# Designing a minibinder for a Zn-ribbon OB-fold protein

An exposed β-strand poses a chemical problem: its backbone needs hydrogen-bond partners, while its side chains mix oily surfaces with charges. A binder must accommodate both. Our target, a bacterial Zn-ribbon domain-containing OB-fold protein, offers such strands, and we approach them with a 90-residue minibinder.

Target sequence: MSISEKITKTTTPTYWEGEIPVNYIYTFGLAGEAFFRAIKDKGTFLATRCEECEVTFVPPKAYCDRCFEKLEKYVDVGTTGYVETYTVTFRNMDGSAKKLPRILAMVRIDGTDGGIIHYLQGIPFDEVAIGMPVQAILKPKAERVGGIEDIVGFGPPKK

Starting binder: GDDFDDLIGQPLRVIAILNDEPDDEDNRATADAEVLDRDRFSGFFLPIRLTGPEEFFDRLTPGVEATLILQDANGEVLLQHVFRVPPRPQ

The predicted pose of the binder on its target:
């Protein structure tokens, strides 16, 4: 997700058009089963790589969106990444008691050209920063079901 | 769950801040905004028209880190979104 700007060349105000990412929507395409199976079985993220375009997709794509070749080569890219953008939400629906803020981040996965949007865990909201290293937090293997809920969030990298 | 369903149709305010010197009034701009009906969109679409000093827009260049603060009509901070200004399309 991104925010774009249109600027007029007058004394009038400029304006931005864009989305603020306040929820996450997963679109995994045809490669989604392999992706979630690797999370469930191996605790890792798979990507697909287009060698022609030199692009590594995470979440994986079944077809390169640049050259349209079918992508059958899956690469294990691990679960570490960094915060590219983030949104801190302060939920005060009625002006009532303070709630603990949540952090939704676009996490760029190391070694890839893509990323995953998810909540951050174990990071104080006033300490999060663009470029901060993070790593996926997965459910224990015995609790994984092969779906998006197997990813709990992203937090500080493990040693 | 969508935490912002009750904001659809409410007038909102945006404060944009350039993060390097956030207390500088020349690094601040504001907008009025309204959250649109989500049932036609996969996420929130929040059109804004920023107003502020000319210096703000001169400094709003690719790679600059910025924050958008979204407030409700009562001034309560609903969220803040931190990003780097993307390269301009040519």
């Amino acid at each position: 997700m991104s925010i774009s700007e249109k600027i007029t060349k007058t004394t009038t105000p400029t304006y931005w058009e864009g989305e603020i990412p306040v929820n996450y929507i997963y679109t995994f395409g045809l490669a989604g089963e392999a992706f979630f199976r690797a999370i469930k079985d191996k605790g890792t993220f798979l990507a697909t790589r287009c060698e022609e375009c030199e692009v590594t997709f995470v979440p994986p794509k079944a077809y390169c969106d640049r050259c349209f070749e079918k992508l059958e080569k899956y690469v294990d890219v691990g679960t570490t990444g960094y915060v590219e953008t983030y949104t801190v939400t302060f939920r005060n629906m009625d002006g009532s008691a303070k709630k603990l803020p949540r952090i939704l981040a676009m996490v760029r996965i190391d070694g890839t050209d893509g990323g995953i949007i998810h909540y951050l865990q174990g990071i104080p909201f006033d300490e999060v920063a663009i470029g901060m290293p993070v790593q996926a937090i997965l459910k224990p293997k015995a609790e994984r079901v092969g779906g998006i809920e197997d990813i709990v969030g992203f937090g500080p990298p493990k040693k | 769950g969508d935490d912002f369903d009750d904001l659809i149709g409410q007038p909102l305010r945006v404060i944009a801040i350039l993060n390097d010197e956030p207390d500088d009034e020349d690094n601040r701009a504001t907008a009025d905004a309204e959250v649109l009906d989500r049932d036609r969109f996969s996420g929130f679409f929040l059109p804004i028209r920023l107003t502020g000093p000319e210096e703000f827009f001169d400094r709003l260049t690719p790679g600059v880190e910025a924050t958008l603060i979204l407030q409700d009509a009562n001034g309560e901070v609903l969220l803040q979104h931190v990003f780097r200004v993307p390269p301009r399309p040519q």

All structures and outcomes here come from computation, not experiment. Each candidate is built from, and compared with, the best design so far. Substituted residues belong to the binder, and the residues they contact belong to the target.

## Candidate 1

Problem: Loop residues Phe4 and Leu60 touch Val22/Thr89 and Trp16, respectively. On strand 5, Phe83 meets Trp16 and Arg84 meets Ile130. Evaluate Phe4Met, Leu60Ile, Phe83Val and Arg84Lys: better, worse or equivalent?

Solution: Predicted to be far worse, with no reliable placement. Losing two aromatic rings may cost too much packing.

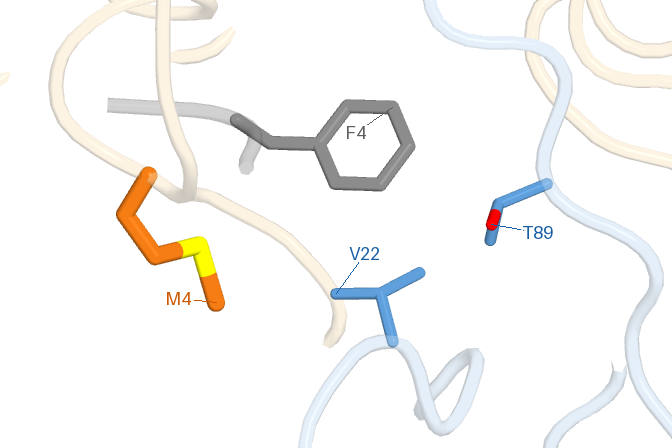
Phe4Met near target Val22 and Thr89, with the old side chain gray, the new orange and the target blue. In every panel, a dashed line is a polar contact in that particular model; the text counts only contacts that most of the models share.

## Candidate 2

Problem: On strand 3, Arg49 lies against Tyr15 and Leu50 against Trp16. Is the Arg49Tyr/Leu50His variant a poorer binder?

Solution: Yes, far poorer in the prediction, and its position is uncertain. Polar histidine may suit the tryptophan less well than leucine.

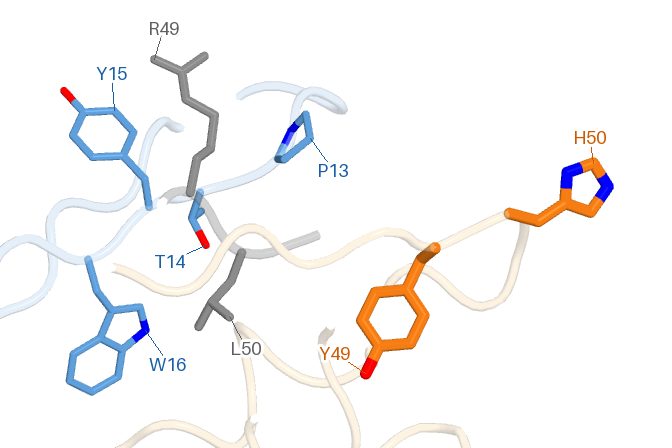
Arg49Tyr and Leu50His beside target Tyr15 and Trp16.

## Candidate 3

Problem: Phe44, Leu46, Leu50 and Val82 cover Val22, Ile20, Trp16 and Tyr86/Ile130, respectively. Can I order Phe44Asn, Leu46His, Leu50Glu and Val82Ser without losing binding?

Solution: No, predicted binding drops sharply, and no convincing complex forms. Four oily contacts turn polar, probably weakening the drive to bury them.

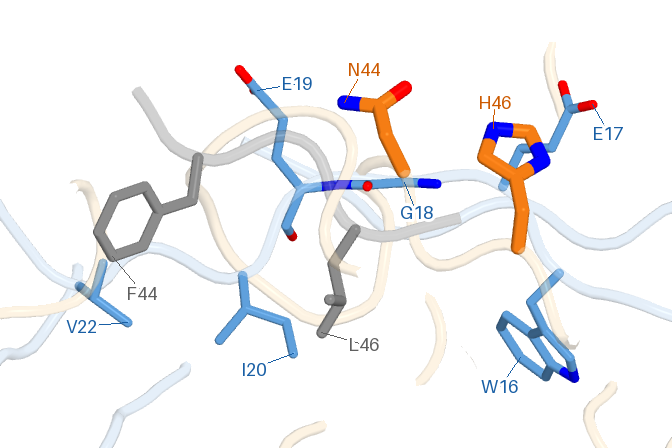
Phe44Asn and Leu46His near target Ile20 and Val22.

## Candidate 4

Problem: Arg49 touches Tyr15, Leu60 touches Trp16, Glu65 touches Ile130, and Leu79 touches Val22, Thr87 and Thr89. Say we engineer Arg49Tyr, Leu60Lys, Glu65Asp and Leu79Phe. Gain, loss or no real change?

Solution: A large predicted loss, without a dependable pose. Lysine's charge may sit badly in leucine's nonpolar place.

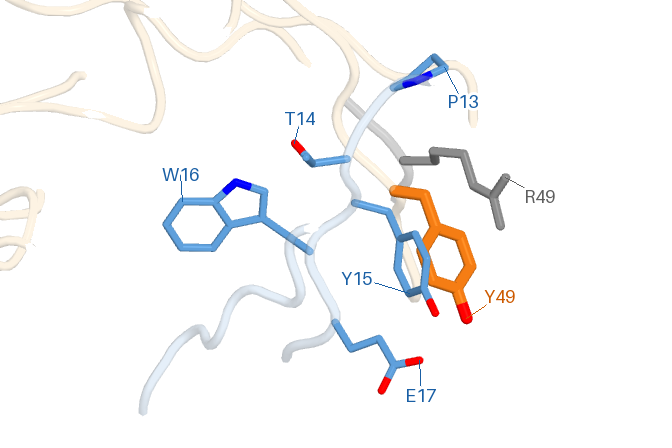
Arg49Tyr along target Pro13 through Glu17.

## Candidate 5

Problem: In loops, Asp2 has no steady partner and Val77 touches Phe90. Strand 5's Val82 pairs backbones with Tyr86 and packs against Tyr86 and Ile130. How do Asp2Gln, Val77Glu and Val82Tyr rate?

Solution: Predicted to be far better, so all three carry forward. Gln2 grazes Arg91 through Met93, and Glu77 still touches Phe90. Tyr82 keeps the pairing and packs against Tyr86 and Val88, while binder Arg38 gains a salt bridge to Glu17. The larger ring plausibly fills this hydrophobic patch better, though its effect is not isolated.

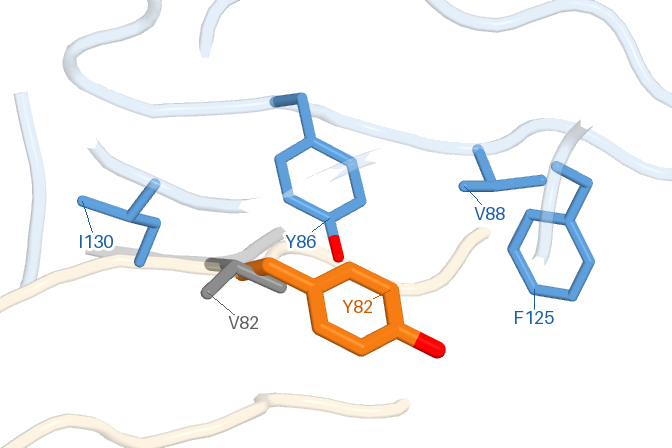
Val82Tyr among target Tyr86, Val88, Phe125 and Ile130.

## Candidate 6

Problem: On strand 3, Phe45 covers Glu19, Pro21 and Ile117, Leu46 pairs with Ile20, and Arg49 forms a salt bridge with Glu17. Glu76 brushes Arg91. Do Phe45Leu, Leu46Phe, Arg49Glu and Glu76Arg make a poorer binder?

Solution: Yes, far poorer as modelled. The binder shifts, losing the Ile20 pairing and both salt bridges to Glu17. The reversed charges may be repelled by their former partners.

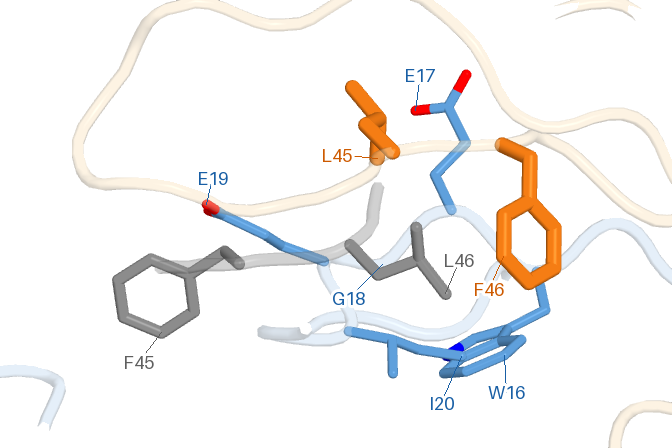
Phe45Leu and Leu46Phe along target Trp16 through Ile20.

## Candidate 7

Problem: Phe4 touches Val22, Phe45 covers Glu19, Pro21 and Ile117, and Gln80 pairs with Val88. Is it safe to order Phe4Asp, Phe45Ala and Gln80Val?

Solution: No, expect a large drop. Val80 keeps the pairing, but Asp4 has no steady contact and Ala45 reaches only Glu19. Lost hydrophobic coverage is the likely cost.

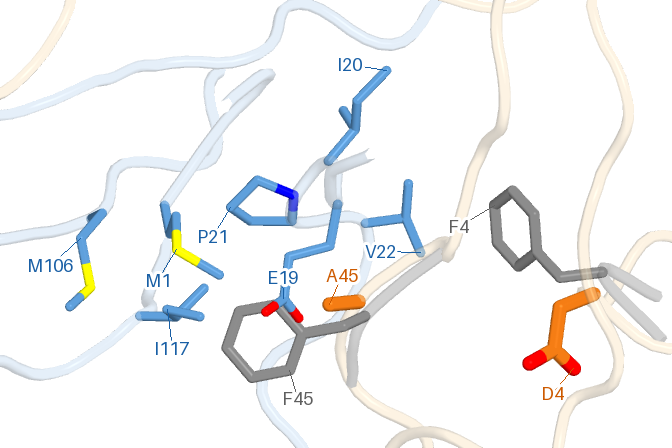
Phe45Ala and Phe4Asp near target Glu19, Pro21, Val22 and Ile117.

## Candidate 8

Problem: Tyr82 rests on Tyr86 and Val88, and Arg84 on Ile130. Say we introduce Tyr82Phe and Arg84Phe. Gain, loss or neither?

Solution: A large computed loss, with no trustworthy pose. Either the hydroxyl or the arginine could matter, as both disappear together.

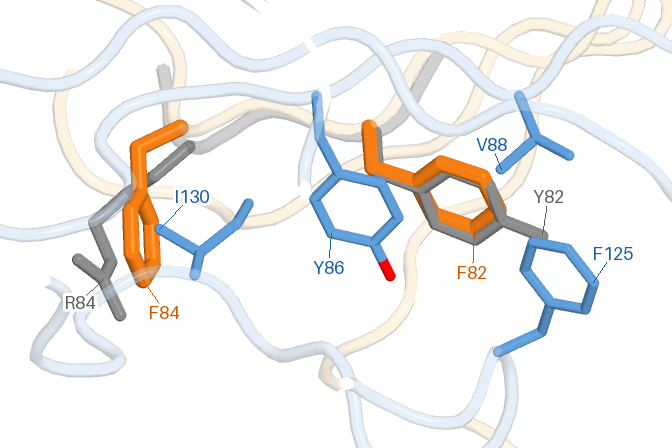
Tyr82Phe and Arg84Phe near target Tyr86, Val88, Phe125 and Ile130.

## Candidate 9

Problem: Ile8 and Leu18 lack steady target contacts. Strand 3's Ile48 touches Ile3 and Ile20, while helical Glu54 bonds to Lys6 and Thr14. Evaluate Ile8Arg, Leu18Met, Ile48Val and Glu54Ala.

Solution: Predicted to be far worse, and the placement is unresolved. Alanine cannot make glutamate's side-chain bonds, which may contribute.

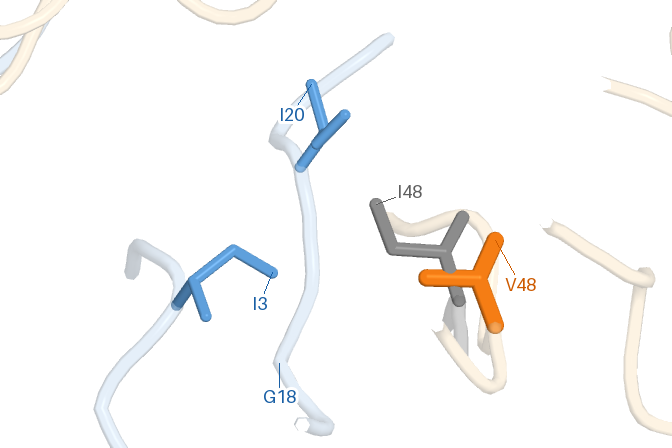
Ile48Val near target Ile3, Gly18 and Ile20.

## Candidate 10

Problem: Gln2 skims Arg91 through Met93, while strand 4's Gln71 has no lasting target contact. Is Gln2Asp/Gln71Glu a poorer binder?

Solution: No, it is predicted to be better, and both substitutions stay. Neither new residue makes a steady contact, so contacts leave the gain unexplained. Restoring Asp2 suggests that candidate 5 did not need glutamine.

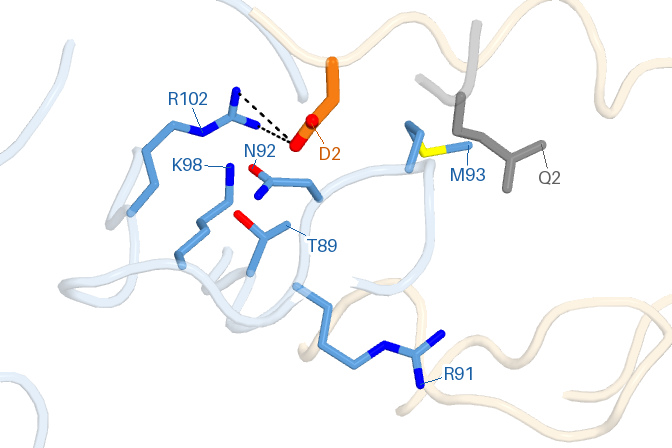
Gln2Asp near target Arg91, Met93 and Lys98.

## Candidate 11

Problem: Along strand 5, Leu79 touches Ile20 and Thr87, Gln80 touches Phe90, Tyr82 covers Tyr86, Val88 and Phe125, and Phe83 meets Ser2 and Thr85. Can I order Leu79Ala, Gln80Arg, Tyr82Val and Phe83Met without worry?

Solution: No, predicted binding falls steeply. Backbone pairing survives a shift in pose, but Ala79 loses Ile20 and Val82 loses Val88 and Phe125. Pairing alone seems insufficient.

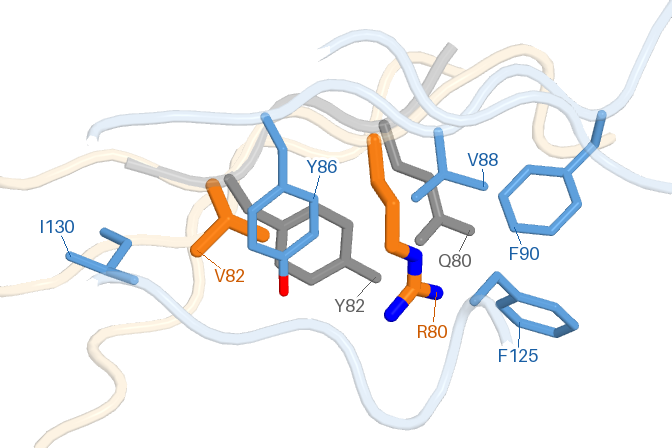
Tyr82Val and Gln80Arg near target Tyr86, Val88, Phe90 and Phe125.

## Candidate 12

Problem: Ile17 and Asp24 have no steady target partners. Phe45 covers Met1, Glu19, Pro21 and Ile117, and strand 4's Glu65 touches Ile130. Say we make Ile17Lys, Asp24Asn, Phe45Leu and Glu65Asp. Gain or loss?

Solution: A predicted gain, and all four are kept. Leu45 retains Glu19 and Pro21, Asp65 retains Ile130, and binder Gly52 gains a backbone bond to Thr14. Strand 3 may settle better. Phe45Leu and Glu65Asp both appeared in earlier losses, so accompanying changes matter.

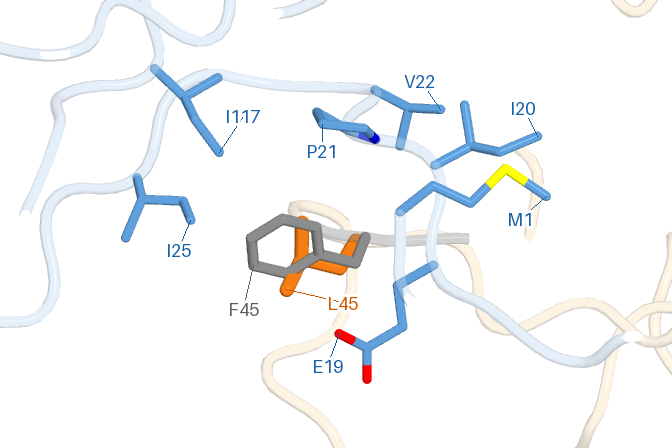
Phe45Leu near target Met1, Glu19, Pro21 and Ile117.

## Candidate 13

Problem: Val35 has no regular target contact, and Asp65 touches Ile130. Leu79 and His81 both meet Ile20, with His81 hydrogen-bonding to Thr87. Evaluate Val35Ile, Asp65Glu, Leu79Met and His81Thr.

Solution: Predicted to be far worse. Thr81 keeps the hydrogen bond, but Met79 trades Ile20 for Val22. The binder moves, losing its Arg38 salt bridge and Phe44's backbone bond to Asn23, which may explain the drop.

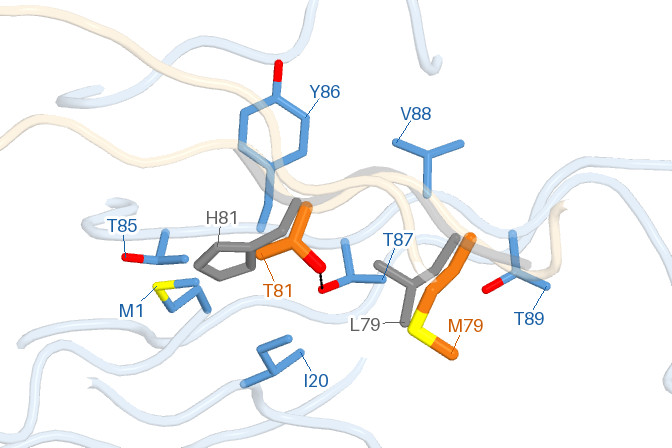
His81Thr and Leu79Met near target Ile20, Thr85 and Thr87.

## Candidate 14

Problem: Asp3 grazes Met93, Leu68 lacks a steady target partner, Leu78 touches Met93, and Leu79 touches Ile20 and Thr87. Do Asp3Gln, Leu68Ile, Leu78Phe and Leu79Phe weaken binding?

Solution: Yes, greatly, in the prediction. Phe79 adds Thr89, but Phe78 makes only glancing contacts and binder Tyr82 loses Phe125. The extra bulk may unsettle strand 5.

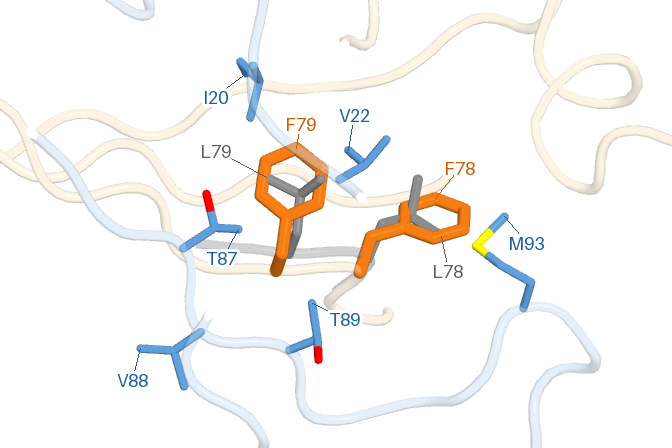
Leu79Phe and Leu78Phe near target Ile20, Thr87, Thr89 and Met93.

## Candidate 15

Problem: Loop residues Glu21 and Asp26 make no stable target contacts, while Ile48 pairs with Gly18 and touches Ile20. Can I safely order Glu21Leu, Asp26Ala and Ile48Val?

Solution: No, expect much weaker binding. Val48 keeps both contacts, though binder Phe44 loses its bond to Asn23. That hardly explains so large a drop.

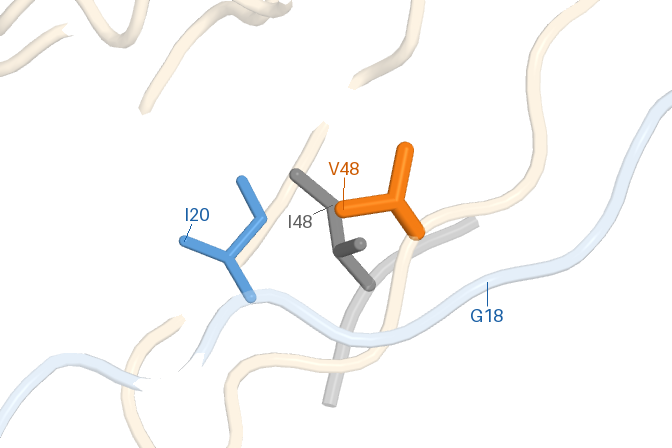
Ile48Val beside target Gly18 and Ile20.

## Candidate 16

Problem: Loop residue Ile8 has no steady target partner, and Ile48 still meets Gly18 and Ile20. Say we combine Ile8Arg and Ile48Val. Gain, loss or no change?

Solution: A large predicted loss. Val48 keeps its pairing but misses Ile20. Every valine variant here fares badly, hinting that isoleucine's extra carbon helps, though Arg8 could also disturb the fold.

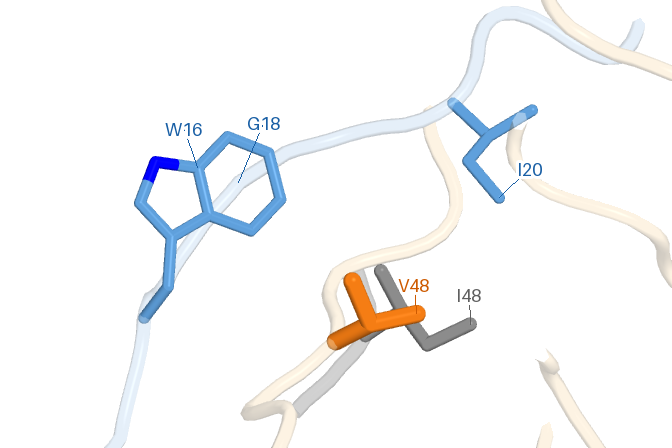
Ile48Val near target Trp16, Gly18 and Ile20.

## Candidate 17

Problem: Arg40 has no persistent target contact, helical Phe57 spans Thr14 through Trp16, and Tyr82 covers Tyr86, Val88 and Phe125. Evaluate Arg40Asn, Phe57Leu and Tyr82Thr.

Solution: Predicted to be far worse, with no credible docking. Removing rings from two separate patches probably sacrifices too much packing.

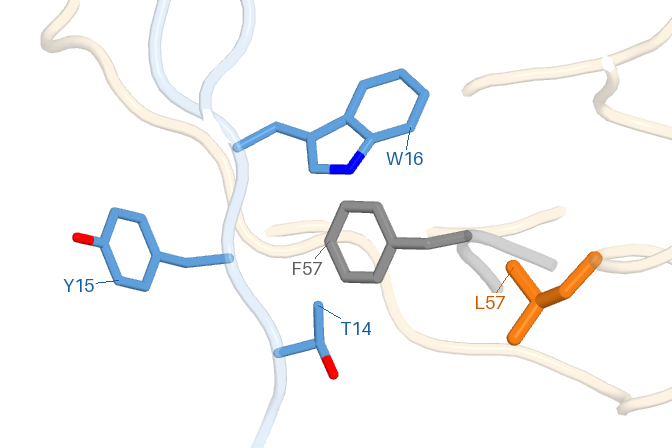
Phe57Leu beside target Thr14, Tyr15 and Trp16.

## The best design

Candidate 12 is the overall best, with a confidently modelled interface and far better predicted binding than the start. It carries Ile17Lys, Asp24Asn, Phe45Leu, Glu65Asp, Gln71Glu, Val77Glu and Val82Tyr.

Final binder: GDDFDDLIGQPLRVIAKLNDEPDNEDNRATADAEVLDRDRFSGFLLPIRLTGPEEFFDRLTPGVDATLILEDANGEELLQHYFRVPPRPQ

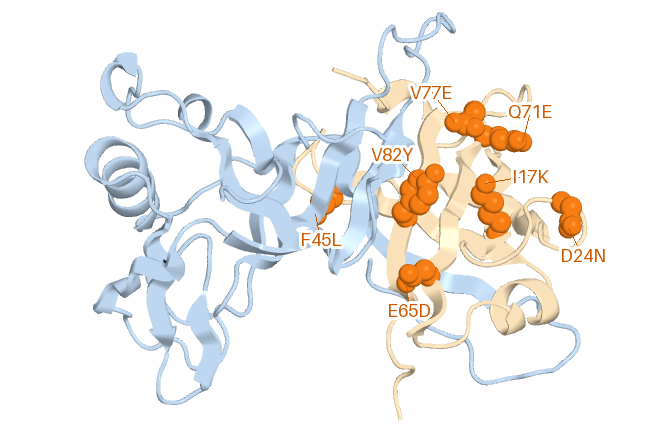
The final complex, with the target pale blue, the binder pale orange and changed side chains as orange spheres.

## What this target wants

The predictions favor backbone pairing along two edges: binder residues 44 to 52 with target Thr14 through Asn23, and binder 80 and 82 with target Val88 and Tyr86.

Around those edges, they favor tyrosine at binder position 82, aromatics at 4, 44 and 57, leucine at 45, 46, 50, 60 and 79, and isoleucine at 48. Binder His81 supplies a hydrogen bond to target Thr87. Charges are complementary, with binder Arg38 and Arg49 facing target Glu17, and binder Glu76 facing target Arg91.

They disfavor making the oily contacts polar, reversing those charges, shrinking binder residues 48 or 82, and enlarging 78 and 79. Every substitution comes with others, so these preferences remain inferences.